The starting design was a nanobody (VHH) that had no reliably predicted position on its target, a Dabb family protein from a Euzebyales bacterium. All structures and binding changes described here were computed by a predictive model, and none was measured.

Target sequence: MLWHIVRFRFPPGVDDGDRQALEASLRSLAGRVPTLRFLRVARSLDEPHVTGLLTGFDDAAGLATYRDHPDHLPVASRAGELCREITRLDLVTDDPPDALPPTD

Starting nanobody: QVQLQESGGGLVQAGGSLRLSCAASGSALGKIADGWYRQAPGKQRELVAAIGSKGKTYYANSVKGRFTISRDNAANTVYLQMNSLKPEDTAVYYCNVLVDGGPGIDKFYWGQGTQVTVSS

Predicted complex (target, then binder):
């Protein structure tokens, strides 16, 4: 499994409606990107201005399909506009794809 | 550091056309996403158009069929062709880019903005 983990850091004054809309747009990708095996969007426990995205793919080709997907483009652009900082961590593990809960 | 310089704004009558240009320093375009936003007085800034690293495009519903985004990688320039302009298109238009700023970091850069005014 390839895990693509993203931290979205918002400025303290970000409109919460805009933040919630972005989080909803991220969640909507689960039904639209065929290579996306796992997706969760959640806010950080300790950093109130940080939203986390947890995504899983079979391999790097699956991640590339996600990044190049036309529905991802407006979401990535909006995240870039709203966030002070976006950081990512890409990991590979031996976990089989069918060992995970569904992306809903 | 990425620097973006917009040009091509101005005053135009309804039904007219303008072409906005955004020149980027270095090889900043086409990394993740390049785009155009606009902000009208008293309104929130909105994404108008975006183009991805492989040339896939996005348009806001309010501009589909009238606006075209394109990129010339050799010129380090992204364009917004605006046709059939309406008074509602009056706004400051901002160029932006989303780039890979280093290992595990994405960075977003803004231009200064260019005014577009559409008279009735």
């Amino acid at each position: 499994m390839l895990w693509h983990i993203v931290r979205f850091r918002f400025p303290p004054g970000v409109d919460d409606g805009d933040r919630q809309a972005l989080e909803a747009s991220l969640r909507s990708l689960a039904g639209r990107v065929p290579t996306l095996r796992f997706l969760r969007v959640a806010r950080s426990l300790d950093e109130p201005h940080v939203t986390g995205l947890l995504t899983g793919f079979d391999d790097a080709a699956g991640l590339a399909t996600y990044r190049d997907h036309p529905d991802h483009l407006p979401v990535a652009s909006r995240a870039g506009e709203l966030c002070r900082e976006i950081t990512r961590l890409d990991l590979v593990t031996d976990d089989p794809p069918d060992a995970l809960p569904p992306t809903d | 550091q990425v620097q973006l310089q917009e040009s091509g704004g101005g005053l135009v009558q309804a039904g007219g056309s303008l072409r906005l240009s955004c020149a980027a320093s270095g090889s900043a375009l086409g990394k993740i996403a390049d785009g155009w936003y606009r902000q009208a007085p008293g309104k929130q800034r909105e994404l108008v158009a975006a183009i991805g690293s492989k040339g896939k495009t996005y348009y806001a519903n309010s501009v589909k069929g009238r606006f075209t985004i394109s990129r010339d990688n050799a010129a380090n320039t992204v364009y917004l062709q605006m046709n059939s302009l309406k008074p509602e298109d009056t706004a400051v238009y901002y160029c932006n880019v989303l780039v890979d700023g280093g290992p595990g970091i994405d960075k977003f850069y803004w231009g200064q903005g260019t005014q577009v005014t559409v008279s009735s």

Residues are numbered sequentially along each chain, without an antibody numbering scheme. Each candidate carried one or more swaps in the nanobody and was compared with the best design up to that point, called the reference.

Following F108D, in the CDR3 loop, the complex was predicted to be less stable. The swap replaced an aromatic ring with a short, negatively charged side chain. Neither version could be placed on the target with confidence, so no contact explained the loss, and the starting design remained the reference.

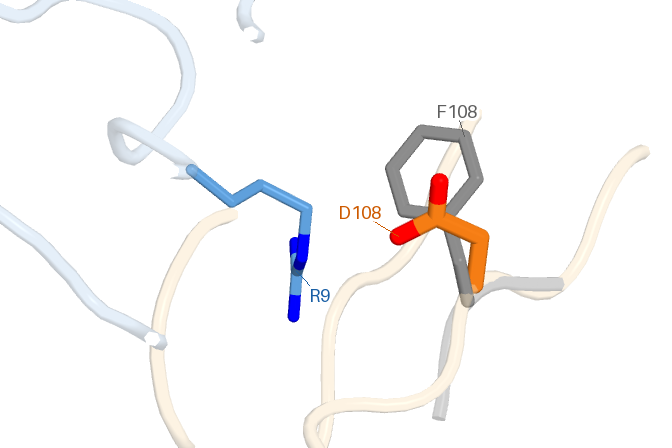
F108D near target R9, with the old binder laid onto the new pose; the old side chain is gray, the new one orange and target residues blue. The close-ups each come from a single predicted structure, whose polar contacts are dashed; the text follows the consensus of the predictions, so the two can differ.

The F108H candidate was also expected to bind more weakly than the reference. Histidine kept a ring at this position but made it smaller and more polar. The binder's placement stayed uncertain, and the swap was dropped.

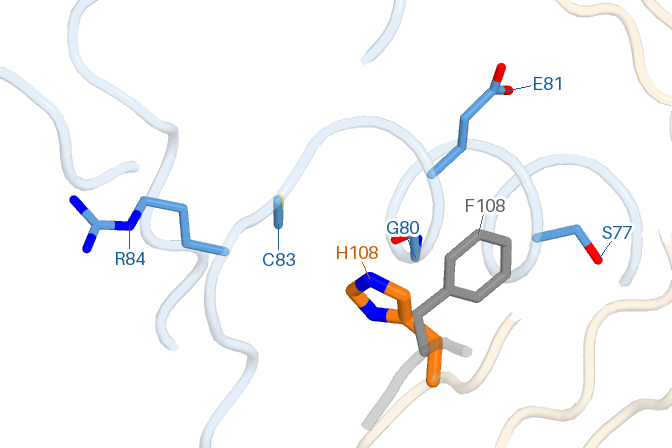
F108H with target S77, G80, E81, C83 and R84.

For L98P, G104N, I105G and D106G, made together in CDR3, the predicted outcome was a loss of affinity. Adding a proline and redistributing glycines could have reshaped the loop, but no dependable structure showed this, and no single swap could be blamed. None was kept.

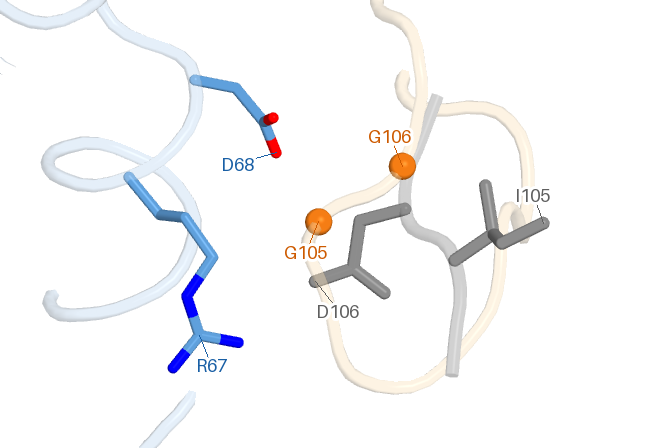
D106G and I105G near target R67 and D68, with the old binder laid onto the new pose.

Next to the reference, the G104Q candidate was modelled as binding worse. It put a long polar side chain in place of a flexible CDR3 glycine. With the binding geometry still unresolved, the cause was unclear, and the reference stood.

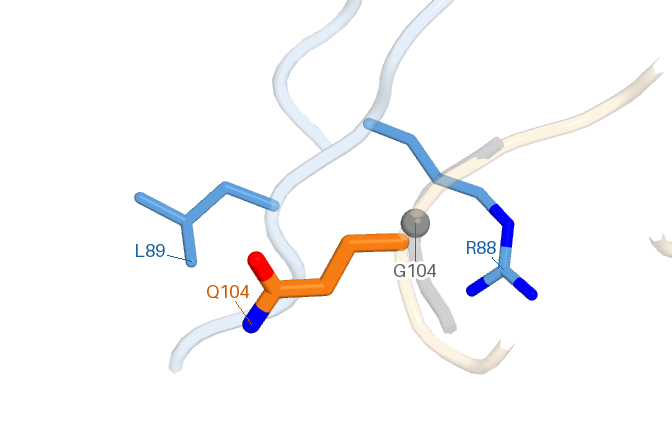
G104Q with target R88 and L89.

Following F108M, the predicted complex was more stable. The binder now took a credible position, with M108 resting against target S77, G80 and E81 on a helix. A flexible, nonpolar chain probably fitted the surface over target G80, which has no side chain, better than the rings of phenylalanine and histidine or the charge of aspartate. This candidate became the reference.

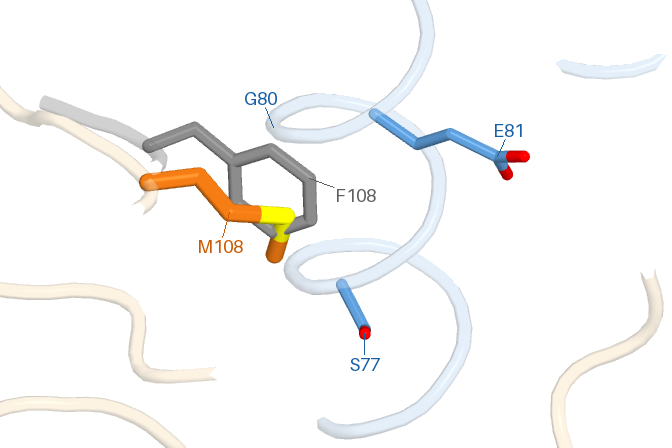
F108M with target S77, G80 and E81.

The G104N candidate and the new reference were predicted to bind about equally. Binder G104 formed a backbone-to-backbone hydrogen bond with R88, on a target strand. Asparagine preserved that bond and added packing against the same arginine, without evident benefit, so glycine stayed.

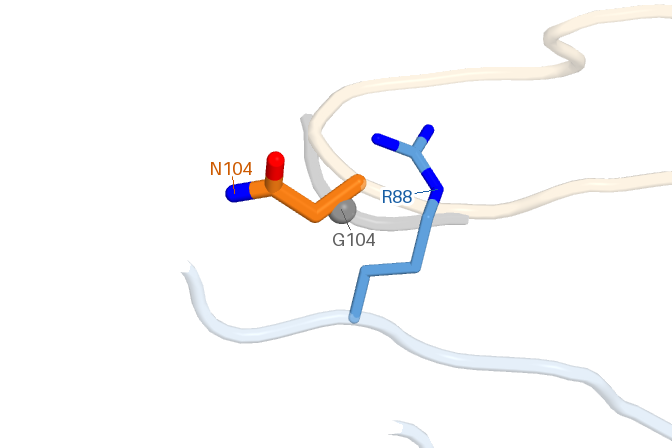
G104N with target R88.

For L98W, in CDR3, the prediction was a large loss of affinity. Binder L98 had packed against target A76, whereas the tryptophan version could no longer be placed reliably. The bulky indole may have been too large for the space beside the helix, and leucine was retained.

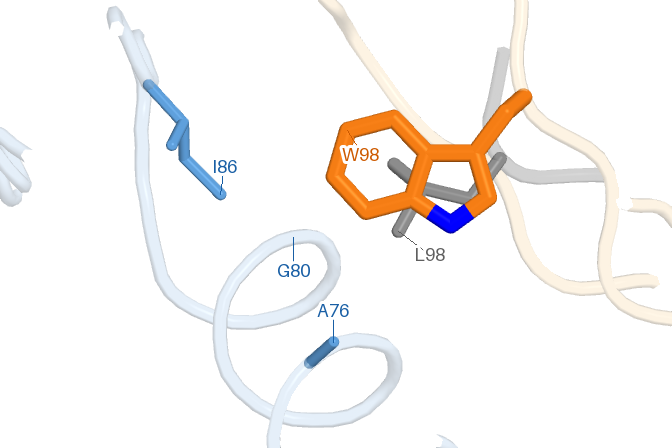
L98W with target A76, G80 and I86.

Compared with the reference, the K56A candidate was computed to bind better. In CDR2, K56 had only grazed target D68 and L73, while A56 sat against target P70. A methyl group plausibly suited the nonpolar proline ring better than a long, charged side chain that formed no salt bridge. K56A joined F108M in the reference.

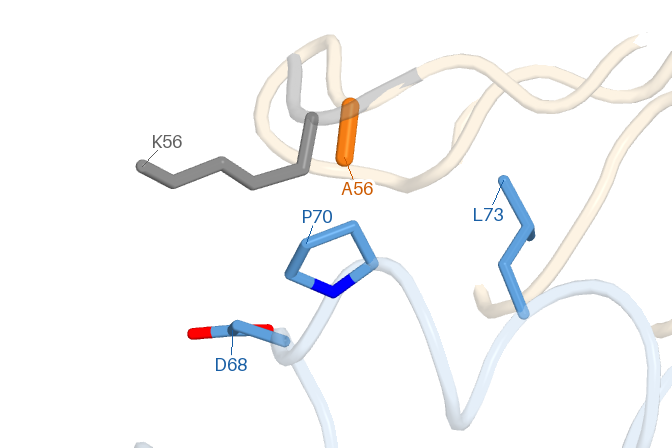
K56A with target D68, P70 and L73.

When G104N was made again on this background, the modelled complex was about as stable as before. The backbone bond to target R88 again persisted, and the added packing on that residue again made little difference. The swap was not adopted.

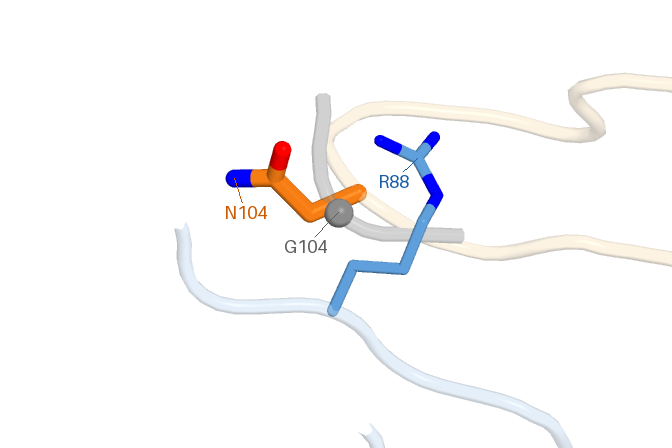
G104N on the K56A background, with target R88.

The D100N candidate was expected to bind about as tightly as the reference. Removing this CDR3 charge reduced a salt bridge with target R88 to a marginal contact, while binder D106 gained packing against R88. Either the bridge contributed little or the new contact offset its loss. The reference was unchanged.

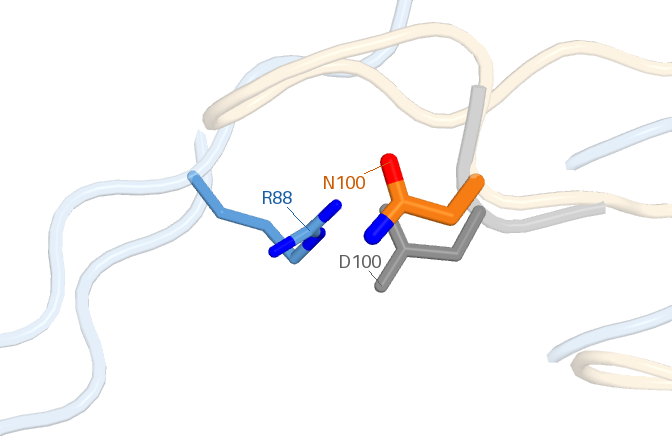
D100N with target R88.

For Y58N, in CDR2, predicted affinity fell sharply. Y58 had covered target L73 and P74. Asparagine still touched P74 and hydrogen-bonded to the backbone of target P70, but it lost L73, as did binder A50. Neither the new bond nor new packing between binder Y37 and target S77 compensated, suggesting that burial of the hydrophobic L73 mattered more. Tyrosine was retained.

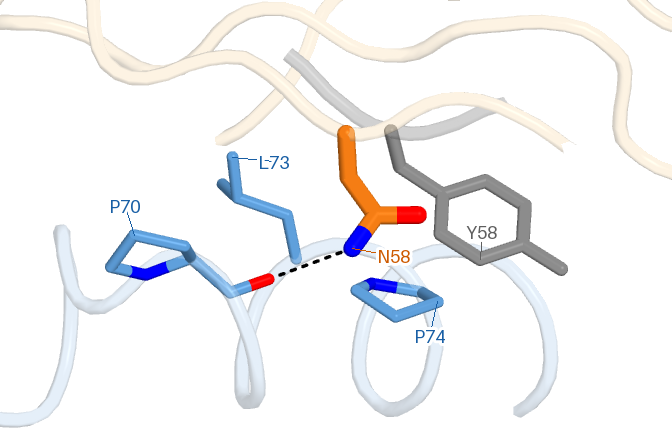
Y58N with target P70, L73 and P74.

Next to the reference, the G52M candidate was predicted to bind far worse. This CDR2 glycine had lain just within reach of target L73, and with methionine the binder had no dependable placement. There was probably too little room for a long side chain, and the swap was discarded.

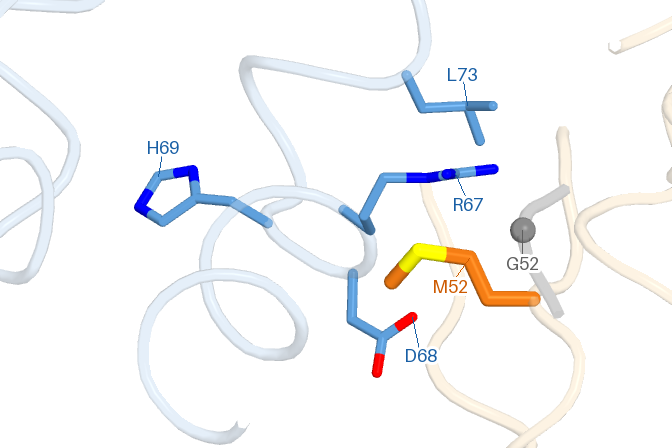
G52M with target R67, D68, H69 and L73.

Following L29Y and A33L in CDR1, together with D100N and G104N in CDR3, the complex was predicted to be more stable. Binder A33 had only brushed target L73 and S77, whereas L33 packed against both and against A76. Position 29 made no lasting target contact in either form, N100 gave up the salt bridge for faint contacts with target R67 and R88, and N104 kept the backbone bond to R88.

Elsewhere, hydrogen bonds appeared between binder Y37 and target S77 and between the binder's P103 backbone and target R88. Binder A50 lost its packing on target L73, and binder K54 its salt bridge with target D68. Fuller coverage of the helix by L33 was a plausible source of the gain, since both CDR3 swaps had been neutral alone, but no candidate isolated it. All four swaps passed into the reference.

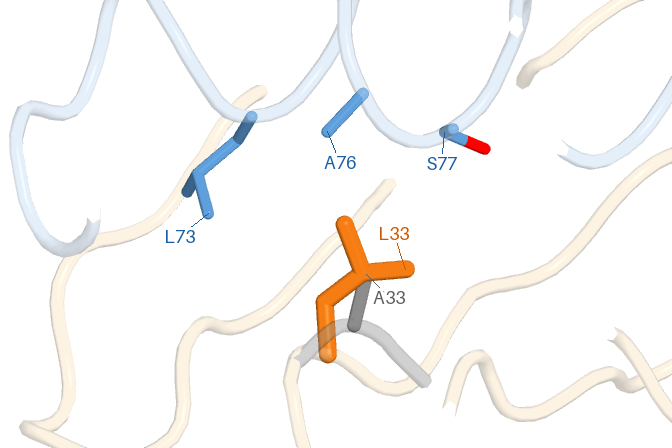
A33L with target L73, A76 and S77.

The candidate combining L33I, G52S, P103G and N104Q was expected to bind much more weakly than this reference. I33 held target L73 but lost A76 and S77, and G103 lost the backbone bond to target R88. S52 packed on target L73, while Q104 kept its bond to R88 and added packing. Binder Y37 also lost its hydrogen bond to target S77, and binder A56 and M108 their packing on target P70 and E81, respectively. The scattered losses suggested a shifted binder, though no one swap could be held responsible. The set was rejected.

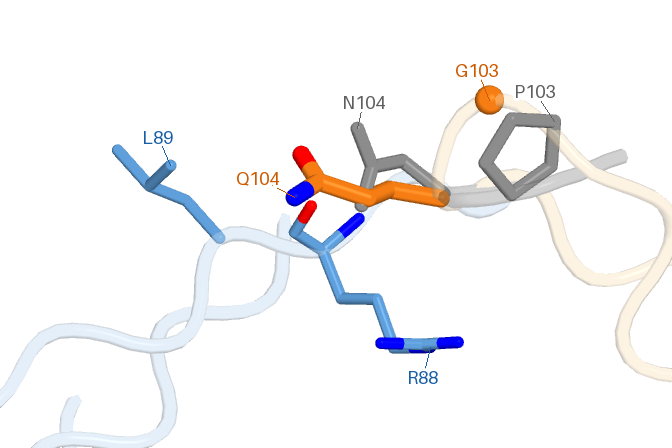
N104Q and P103G with target R88 and L89.

For K54G, in CDR2, the prediction was essentially no change in affinity. K54 had packed against target D68, which glycine scarcely reached. That contact therefore appeared dispensable, although the reference kept its lysine.

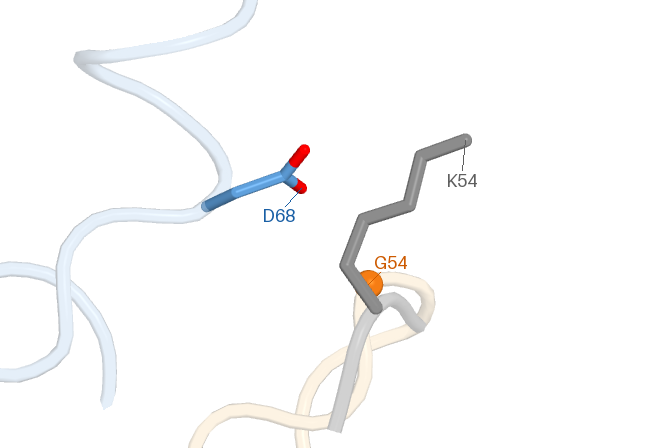
K54G with target D68.

Against the reference, the Y58I candidate was modelled as binding far worse. Isoleucine still packed on target L73 and P74, so its own contacts did not explain the drop. However, binder A56 lost target P70, and binder P103 lost its bond to target R88. The broad tyrosine ring may have set the binder's orientation in a way that a smaller, branched group could not, and it was kept.

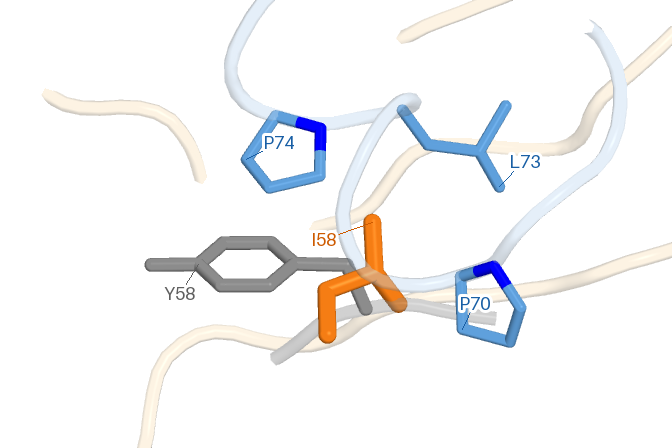
Y58I with target P70, L73 and P74.

Following I32V, in CDR1, the computed stability of the complex was about the same. I32 had made only a glancing contact with target R67, and the shorter valine made no consistent one, so there was apparently little to lose. The swap was not carried forward.

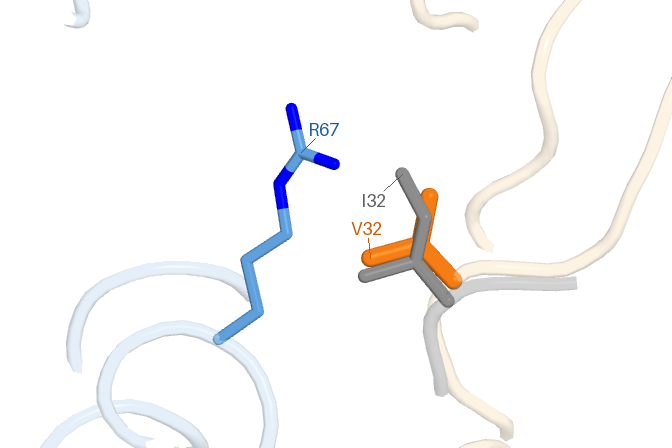
I32V with target R67.

The candidate carrying I32W, T57I, Y58V and P103Q was predicted to bind more weakly than the reference. W32 gained packing on target R67, H72 and A76, I57 in CDR2 remained at the fringe of target L73, and V58 still met target L73 and P74. Q103 lost the backbone bond to target R88. Binder K54 regained its salt bridge with target D68 and binder N104 packed on R88, but binder L47 and A56 lost their packing on target S77 and P70, respectively. The loss was milder than with either single swap of Y58, so the added contacts may have partly compensated, but the effects could not be separated. The set was dropped.

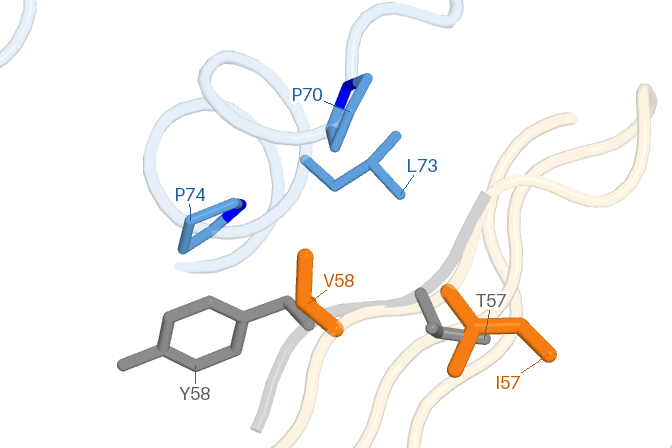
Y58V and T57I with target P70, L73 and P74.

The best design overall carried L29Y, A33L, K56A, D100N, G104N and F108M. It was predicted to bind far better than the starting nanobody, with moderate confidence in the modelled interface.

Final nanobody: QVQLQESGGGLVQAGGSLRLSCAASGSAYGKILDGWYRQAPGKQRELVAAIGSKGATYYANSVKGRFTISRDNAANTVYLQMNSLKPEDTAVYYCNVLVNGGPNIDKMYWGQGTQVTVSS

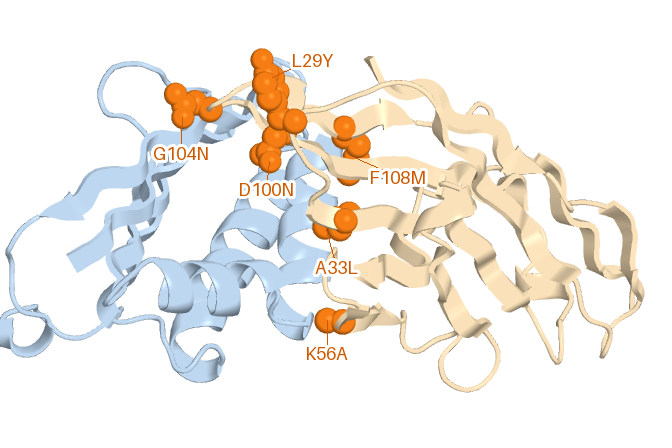
The whole final complex, with the target pale blue, the binder pale orange and side chains that differ from the start as orange spheres.

Taken together, the predictions favored a binder that covered the target's helical surface from P70 to E81 with closely fitted, largely nonpolar side chains. These were a small alanine at 56 against target P70, tyrosine at 58 over L73 and P74, leucines at 33 and 98 around A76, and a flexible methionine at 108 across S77, G80 and E81. The binder's framework extended this surface: L47 packed on target P74 and S77, Y37 hydrogen-bonded to S77, and Y37, R45 and W110 met target E81, with R45 forming a salt bridge. Along the target strand, CDR3 relied largely on its backbone, with P103 and N104 bonded to target R88, and D106 bonded to target I86 while also forming a salt bridge with R88.

Predicted binding tolerated valine at binder position 32, glycine at 54 and asparagine at 100 or 104. The predictions disfavored bulky replacements at 52 and 98, smaller substitutes for tyrosine at 58, and a ring or negative charge at 108. Every candidate that lost both the packing of binder A56 on target P70 and the bond from binder P103 to target R88 was also predicted to bind worse, even when it gained contacts elsewhere.